Design review of a minibinder against an OsmC family peroxiredoxin

The target is an OsmC family peroxiredoxin from Chloroflexota.

Target sequence: MSNVALKWTGEDSQLFIGRDSFGHVVLSGSWPKDDPNWQEWKALKPSDLLLLSLASCSGYDVVMILGRQRQKLTNLYINVEGKQASEPPYQFTDIHMHYILEGEDLDESKVARAIQLSEERYCSVAATIRGVAKITHSYEIK

Starting binder: MSPLQELKARVRELVESGEFKGMSLDDMEAIAKALAEEIVPDGSLKVDVFQLNMIVVFDIYYEGDPEVDEEKSAQLDVPAEDLQ

Folding the sequences together gives this model.
Amino acid sequence: MSNVALKWTGEDSQLFIGRDSFGHVVLSGSWPKDDPNWQEWKALKPSDLLLLSLASCSGYDVVMILGRQRQKLTNLYINVEGKQASEPPYQFTDIHMHYILEGEDLDESKVARAIQLSEERYCSVAATIRGVAKITHSYEIK
Amino acid sequence: MSPLQELKARVRELVESGEFKGMSLDDMEAIAKALAEEIVPDGSLKVDVFQLNMIVVFDIYYEGDPEVDEEKSAQLDVPAEDLQ
Repeated sequence: MSNVALKWTGEDSQLFIGRDSFGHVVLSGSWPKDDPNWQEWKALKPSDLLLLSLASCSGYDVVMILGRQRQKLTNLYINVEGKQASEPPYQFTDIHMHYILEGEDLDESKVARAIQLSEERYCSVAATIRGVAKITHSYEIK
Repeated sequence: MSPLQELKARVRELVESGEFKGMSLDDMEAIAKALAEEIVPDGSLKVDVFQLNMIVVFDIYYEGDPEVDEEKSAQLDVPAEDLQ
């Protein structure tokens, strides 16, 4: 069972300190509370945390699967783009995950299978959100 | 019973009998690969063993198509604690 907590840091901000089930800390939101020159989130944007959790979950699977298949993966970068609905509450409707892999003699069919296994079966975040957002992927091997 | 389901069933029997307890992923994989070759001698039936968090996966598939298709693959998911 996962148990996480979030604490508001106080009235001068919309900034929050969170902890995961293991006590690891994240910071989300922004400050000052009513910044007249607002241009960007100064800590993690809440909806971006969802996209990052998806990338983390899938990236973990891909690295572990390819390692067991003796693929010499030296770098993995995952770009995640999320499209949101035009009306409140602006839920994600489409999420695309682009994997960029580097390594020595990577076997393309093994790469494709690892991504497919994660997305369709083993990534719990993907499984959780799939009913609301369509998840697609692409990849390139450098 | 397809070769995929036959291998899955045979691997499940080894898990349930305790044959894999304390065994490394490499050793379990070697046994599963030997069973695959016994069932389909031409080498077309593949099995890979990997661990994702607390799940040990026996991924059983035919070489070629990367899709996770019920006709071309089967997976046995085993809680890692069951293999201790």

All structures and binding effects described here are computed, not measured.

The first candidate changes the binder's phenylalanine 50 to tyrosine and glutamate 67 to serine. Phe50, on the first strand, rests against target Ile65, Arg68 and Leu117, while Glu67, in a loop, grazes target Arg113. Together the changes are predicted to strengthen binding, and this becomes the baseline. Tyr50 trades Leu117 for target Gln69, and backbone hydrogen bonds form from binder Ser67 to Arg113 and from binder Gly64 to target Ser109. A better-seated loop may contribute, though neither change is tested alone.

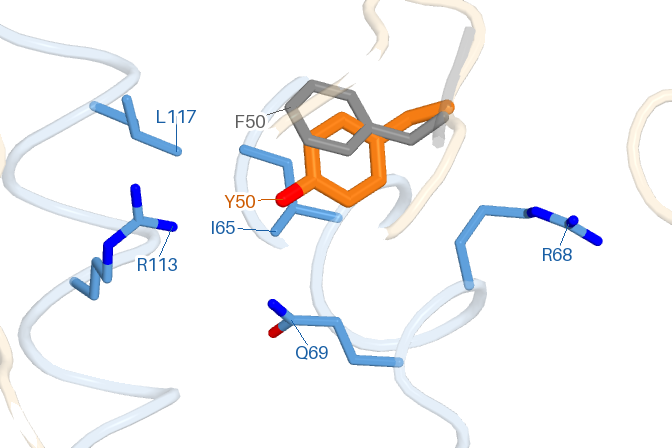
Phenylalanine 50 to tyrosine near target Ile65, Arg68 and Gln69, with the old side chain gray, the new one orange and target residues blue. Throughout, dashed lines are the polar contacts of just the one model drawn; some don't hold up in repeat predictions, and the text doesn't count them.

Next come tyrosine 61 to tryptophan and glutamine 75 to methionine. On the second strand, Tyr61 lies against target Arg113; on the third, Gln75 meets target Leu117 and Arg121. This variant is expected to be a much weaker binder than the baseline. No reliable bound arrangement emerges, so crowding by the larger ring and loss of glutamine's polar amide are only possible explanations.

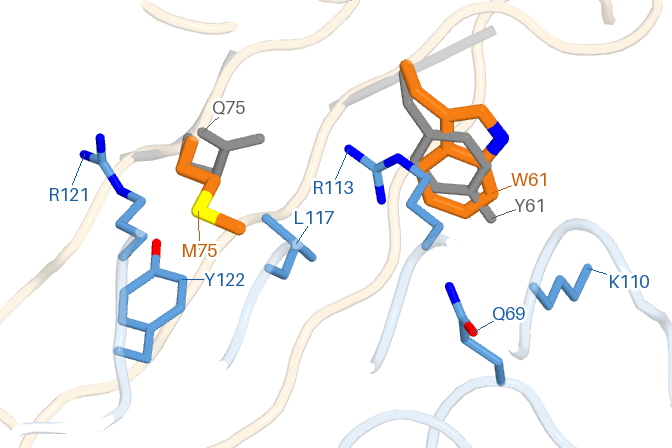
Tyrosine 61 to tryptophan and glutamine 75 to methionine, overlaid on the baseline pose near target Arg113, Leu117 and Arg121.

Aspartate 59 to isoleucine is paired with aspartate 65 to glutamate. Asp59, on the second strand, forms a salt bridge with target Arg113, and loop residue Asp65 brushes target Ser109 and Arg113. Against the baseline, the prediction is far worse. The binder cannot be placed with confidence, plausibly because isoleucine offers the arginine no countercharge.

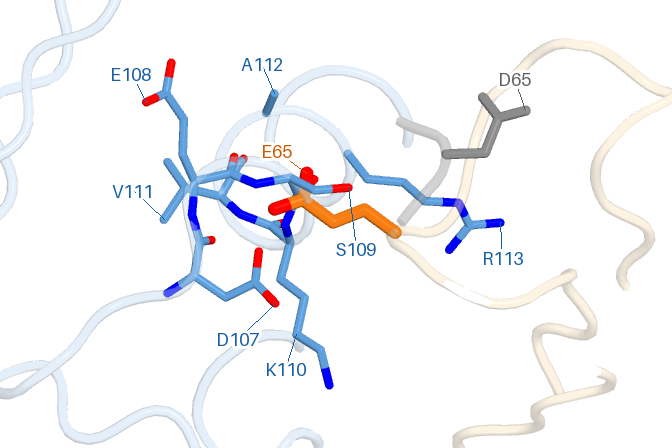
Aspartate 65 to glutamate, overlaid on the baseline pose near target Ser109 and Arg113.

Another candidate takes aspartate 59 to histidine and aspartate 77 to glutamate. Asp59 pairs with target Arg113, while Asp77, on the third strand, pairs with target Arg121 and hydrogen-bonds to target Tyr122. These changes greatly weaken predicted binding. The placement is uncertain, but histidine lacks the negative charge and glutamate lengthens the reach, so both salt bridges could suffer.

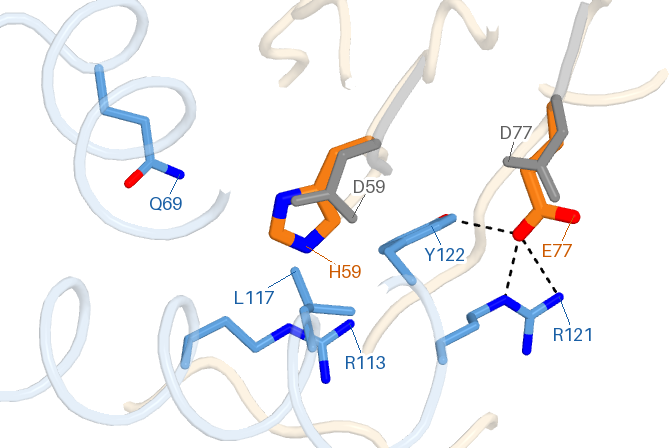
Aspartate 59 to histidine and aspartate 77 to glutamate near target Arg113, Arg121 and Tyr122.

Aspartate 59 to glutamate comes with glutamate 63 to tyrosine. Asp59 bridges to target Arg113, and loop residue Glu63 sits near the like-charged target Asp107. The resulting binder is modelled as much weaker than the baseline. It has no dependable pose. Since position 59 keeps its charge, length may matter there too, although the tyrosine could be responsible.

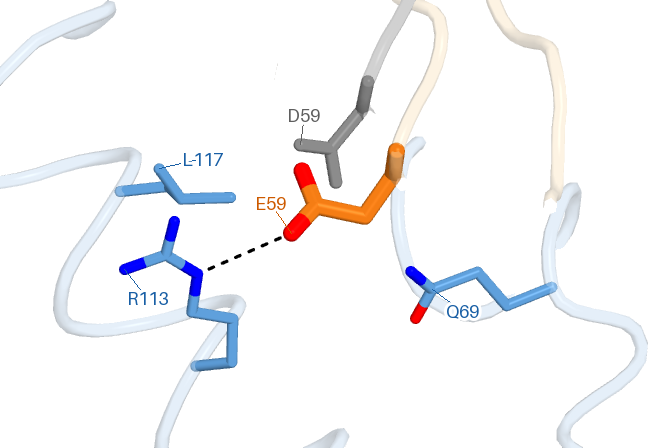
Aspartate 59 to glutamate near target Arg113 and Leu117.

In the binder's loop, proline 66 goes to threonine and serine 67 to aspartate. Pro66 skims target Ser109, Ala112 and Arg113, and Ser67 bonds to Arg113 through the backbone. The computed result is about level with the baseline, which stays. Thr66 settles against Ser109, and Asp67 keeps the backbone bond. Binder Gly64 loses its hydrogen bond while binder Glu63 escapes its like-charge contact, so gains and losses may cancel.

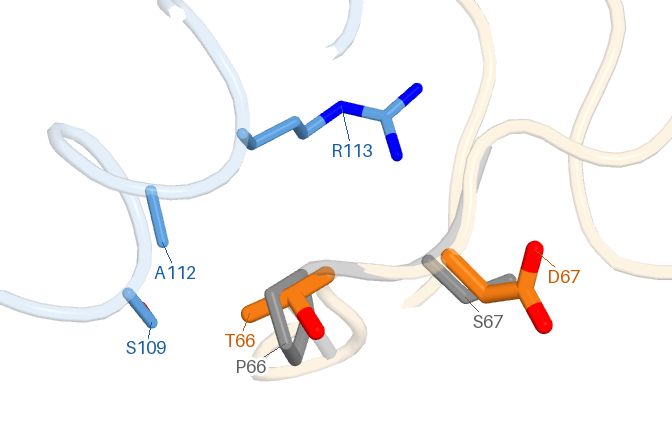
Proline 66 to threonine and serine 67 to aspartate near target Ser109, Ala112 and Arg113.

The next candidate combines leucine 25 to lysine, aspartate 26 to serine and aspartate 77 to tyrosine. On the binder's second helix, Leu25 leans on target Arg68 and Asp26 forms a salt bridge with it; Asp77 holds target Arg121 and Tyr122. The combination is predicted to weaken binding sharply. No trustworthy complex results, probably because acids that pair with arginines are removed and a positive charge arrives beside Arg68.

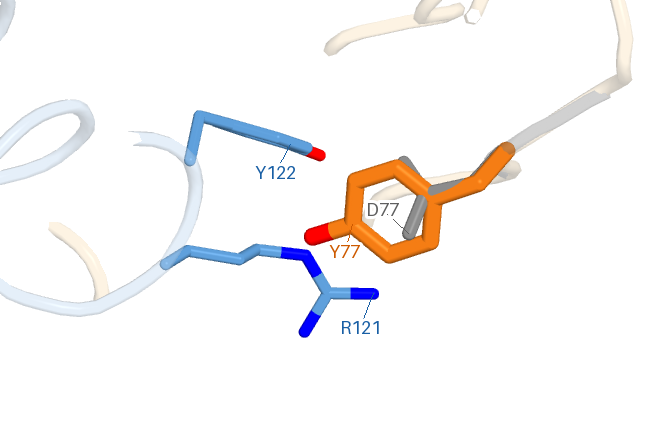
Aspartate 77 to tyrosine, overlaid on the baseline pose near target Arg121 and Tyr122.

Glutamate 29 to aspartate, valine 57 to alanine and proline 66 to alanine all trim side chains. Glu29, on the second helix, pairs with target Arg68, Val57 on the second strand contacts target Tyr122, and Pro66 lightly meets the helix bearing target Ser109. This variant of the baseline is a weaker binder in the model. Ala57 still reaches Tyr122 and Ala66 stays peripheral, but Asp29 only grazes Arg68, and binder Leu25 loses it. The shorter acid probably cannot span the gap.

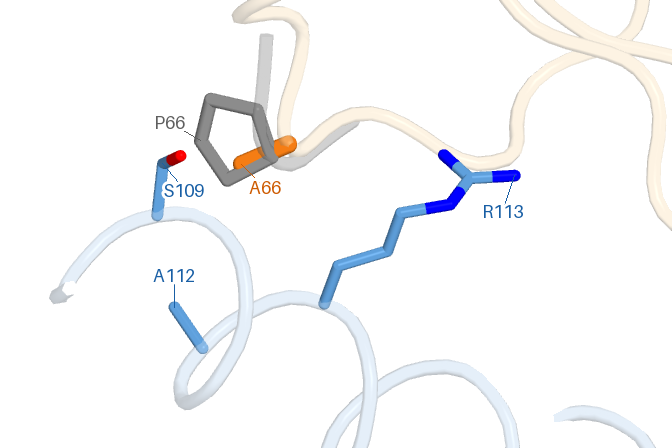
Proline 66 to alanine near target Ser109, Ala112 and Arg113.

Tyrosine 50 to valine is tried with glutamate 63 to asparagine. Tyr50 covers target Ile65, Arg68 and Gln69, and Glu63 lies near target Asp107. Compared with the baseline, the prediction is roughly equivalent, and neither change is kept. Val50 contacts target Met64, Ile65 and Arg68, while Asn63 finds no steady partner. Hydrogen bonds appear from binder Tyr61 to Gln69 and from binder Gln75 to target Arg121. Position 50 apparently does not need a ring.

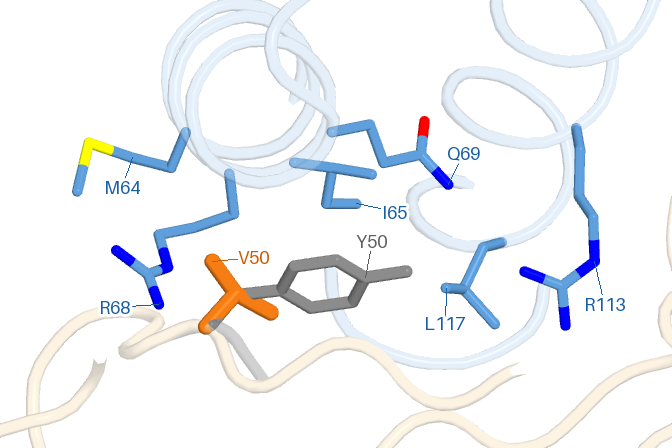
Tyrosine 50 to valine near target Met64, Ile65, Arg68 and Gln69.

Glutamate 29 to lysine and aspartate 59 to asparagine replace the salt-bridge partners of target Arg68 and Arg113, respectively. Expected binding drops steeply. The model finds no convincing placement, consistent with lysine repelling Arg68 and a neutral amide standing in poorly for aspartate.

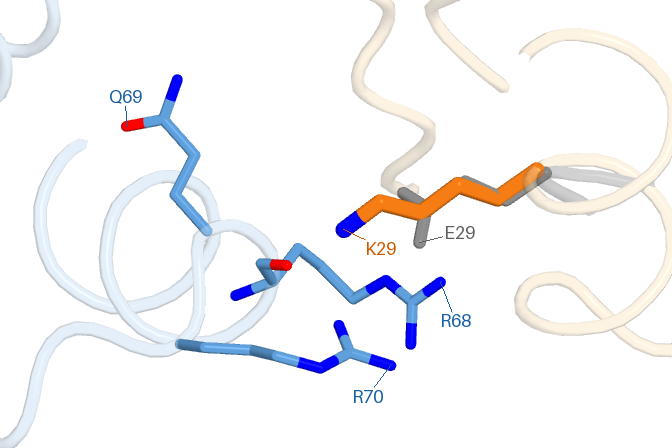
Glutamate 29 to lysine, overlaid on the baseline pose near target Arg68 and Arg70.

Leucine 25 to tyrosine is joined by proline 66 to glutamine. Leu25 rests on target Arg68, and Pro66 brushes target Ser109, Ala112 and Arg113. The candidate is predicted to be a weaker binder than the baseline. Gln66 lies against Ser109 and Ala112, but Tyr25 hardly reaches Arg68. Binder Tyr50 also loses target Gln69, and binder Gly64 its bond to Ser109. These losses seem to outweigh the closer fit at 66.

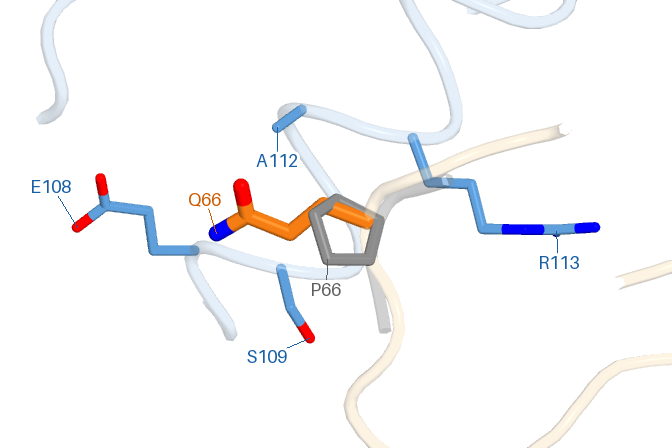
Proline 66 to glutamine near target Ser109, Ala112 and Arg113.

Next are lysine 46 to glutamate, tyrosine 50 to isoleucine and aspartate 65 to serine. Lys46, on the first strand, has no steady target contact, Tyr50 meets target Ile65, Arg68 and Gln69, and Asp65 skims target Ser109 and Arg113. The computed outcome is better, making this the new baseline. Glu46 remains unengaged, Ile50 sits against Ile65 and Arg68, and Ser65 gains a backbone hydrogen bond to Arg113. Binder Asp59 picks up target Leu117, binder Glu63 no longer crowds target Asp107, and binder Val68 releases Arg113. The added bond and reduced repulsion may explain the gain, but no single change can be credited.

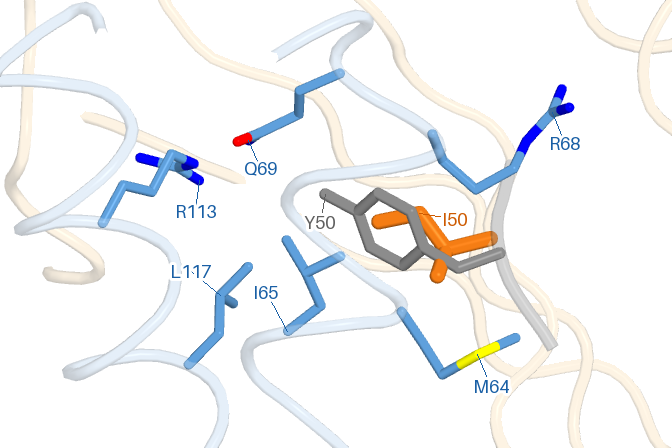
Tyrosine 50 to isoleucine near target Ile65 and Arg68.

Glutamate 29 to aspartate, aspartate 59 to asparagine and tyrosine 61 to alanine follow. Glu29 now bridges target Arg68 and Arg70, Asp59 engages target Arg113 and Leu117, and Tyr61 flanks Arg113. These changes are predicted to weaken binding greatly. No pose is reliable; Arg113 would lose both a countercharge and a neighboring ring, and the acid at 29 may again be too short.

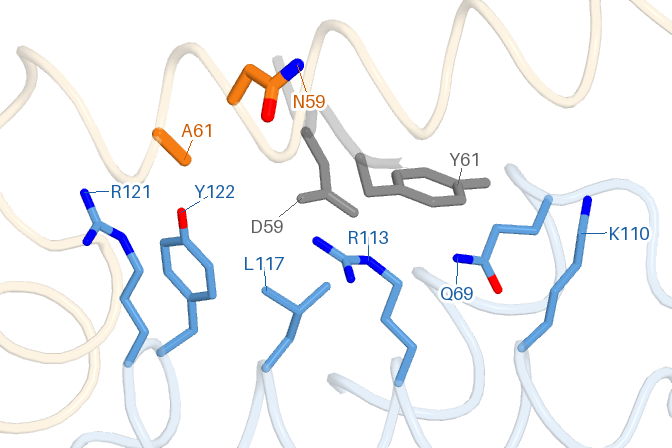
Aspartate 59 to asparagine and tyrosine 61 to alanine, overlaid on the baseline pose near target Arg113 and Leu117.

Proline 66 to threonine returns, now with glutamate 70 to aspartate. In this baseline Pro66 touches target Ser109, and loop residue Glu70 has no lasting target contact. The variant is modelled as a stronger binder and becomes the baseline. Thr66 reaches target Ala112 as well as Ser109, while Asp70 stays unengaged. The broader contact may help, but threonine brought no net gain earlier, so its value may depend on the surrounding loop.

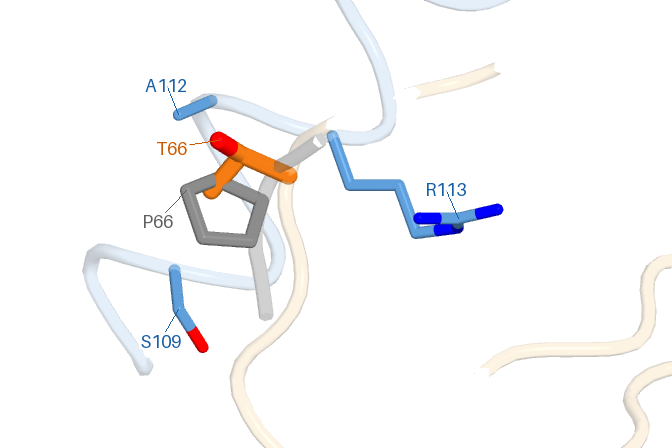
Proline 66 to threonine near target Ser109 and Ala112.

Leucine 52 to asparagine is combined with aspartate 59 to glutamate. Leu52, on the first strand, nestles among target Asp61, Met64, Ile65 and Tyr122, and Asp59 pairs with target Arg113. Relative to the baseline, predicted binding is far worse. Asn52 retains only Tyr122, and Glu59 gives up the salt bridge for a hydrogen bond to that tyrosine. Backbone bonds from binder Asn53 to target Tyr60 and from binder Ser65 to Arg113 vanish, despite gains elsewhere. A polar amide probably suits this largely hydrophobic patch poorly.

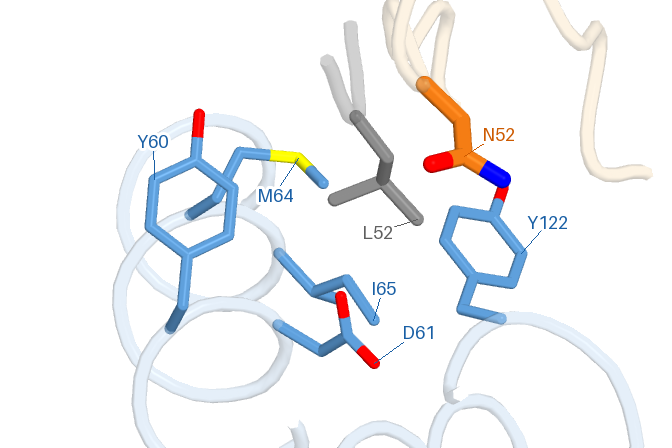
Leucine 52 to asparagine near target Asp61, Met64, Ile65 and Tyr122.

Another candidate changes leucine 25 to phenylalanine, leucine 52 to serine and tyrosine 61 to phenylalanine. Leu25 contacts target Arg68, Leu52 fills the patch around target Met64 and Ile65, and Tyr61 contacts target Arg113. The set markedly weakens computed binding. Both phenylalanines keep their partners, but Ser52 leaves Met64 and Ile65 while hydrogen-bonding to target Asp61. Binder Asn53, Ser73 and Asp77 lose their bonds to target Tyr60, Arg113 and Arg121, respectively. Lost hydrophobic contact at 52 is the likeliest cause, though it is not isolated.

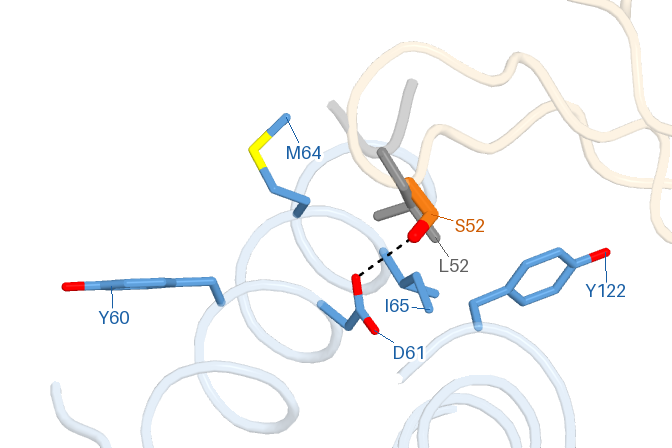
Leucine 52 to serine near target Asp61, Met64, Ile65 and Tyr122.

Aspartate 59 to leucine and serine 65 to glycine alter residues that hold target Arg113, by a salt bridge and a backbone bond respectively. As a variant of the baseline, this is expected to be a much weaker binder. Its position on the target is unresolved. Leucine cannot pair with the charge, and glycine may loosen the loop.

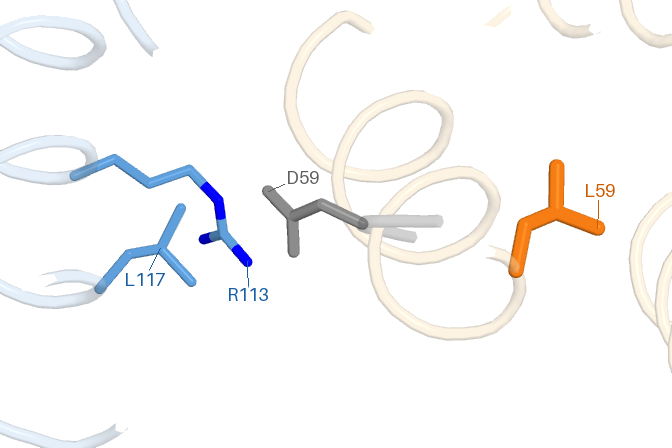
Aspartate 59 to leucine, overlaid on the baseline pose near target Arg113 and Leu117.

The best design is the candidate that added Thr66 and Asp70, carrying forward Glu46, Ile50, Ser65 and Ser67. Its predicted binding is far better than the starting binder's, and its interface is modelled with confidence.

Final binder: MSPLQELKARVRELVESGEFKGMSLDDMEAIAKALAEEIVPDGSLEVDVIQLNMIVVFDIYYEGSTSVDDEKSAQLDVPAEDLQ

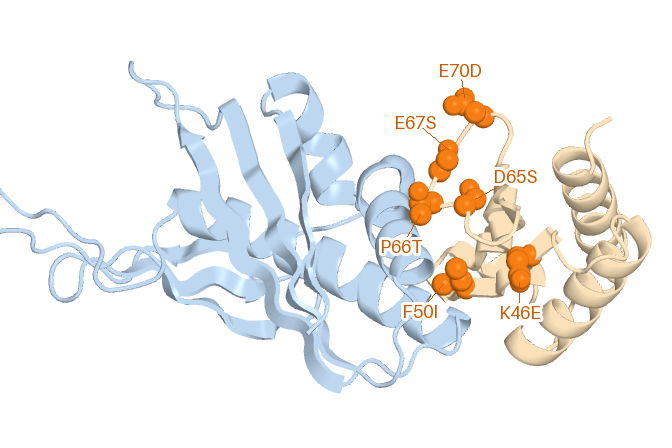
The final complex, with the target pale blue, the binder pale orange and side chains that differ from the start as orange spheres.

The predictions favor a binder that meets this target's arginines with acids of suitable length: Asp26 and Glu29 for Arg68 and Arg70, Asp59 for Arg113, and Asp77 for Arg121 and neighboring Tyr122. Every candidate replacing Asp59 fares far worse, even with glutamate, although each also carries another change. Binder Tyr61, Ser73 and Gln75 add support along the same target helix, as does a loop with Ser65 and Ser67 making backbone bonds to Arg113 and Thr66 against target Ser109 and Ala112.

The favored hydrophobic contacts are binder Leu52 against target Met64, Ile65 and Tyr122, Leu25 against target Arg68, and Val57 against Tyr122. Binder position 50 is more tolerant, accepting aromatic or branched side chains. The predictions argue against small polar residues at binder position 52, positive charge facing target Arg68, and neutralizing or resizing the acids that form the salt bridges.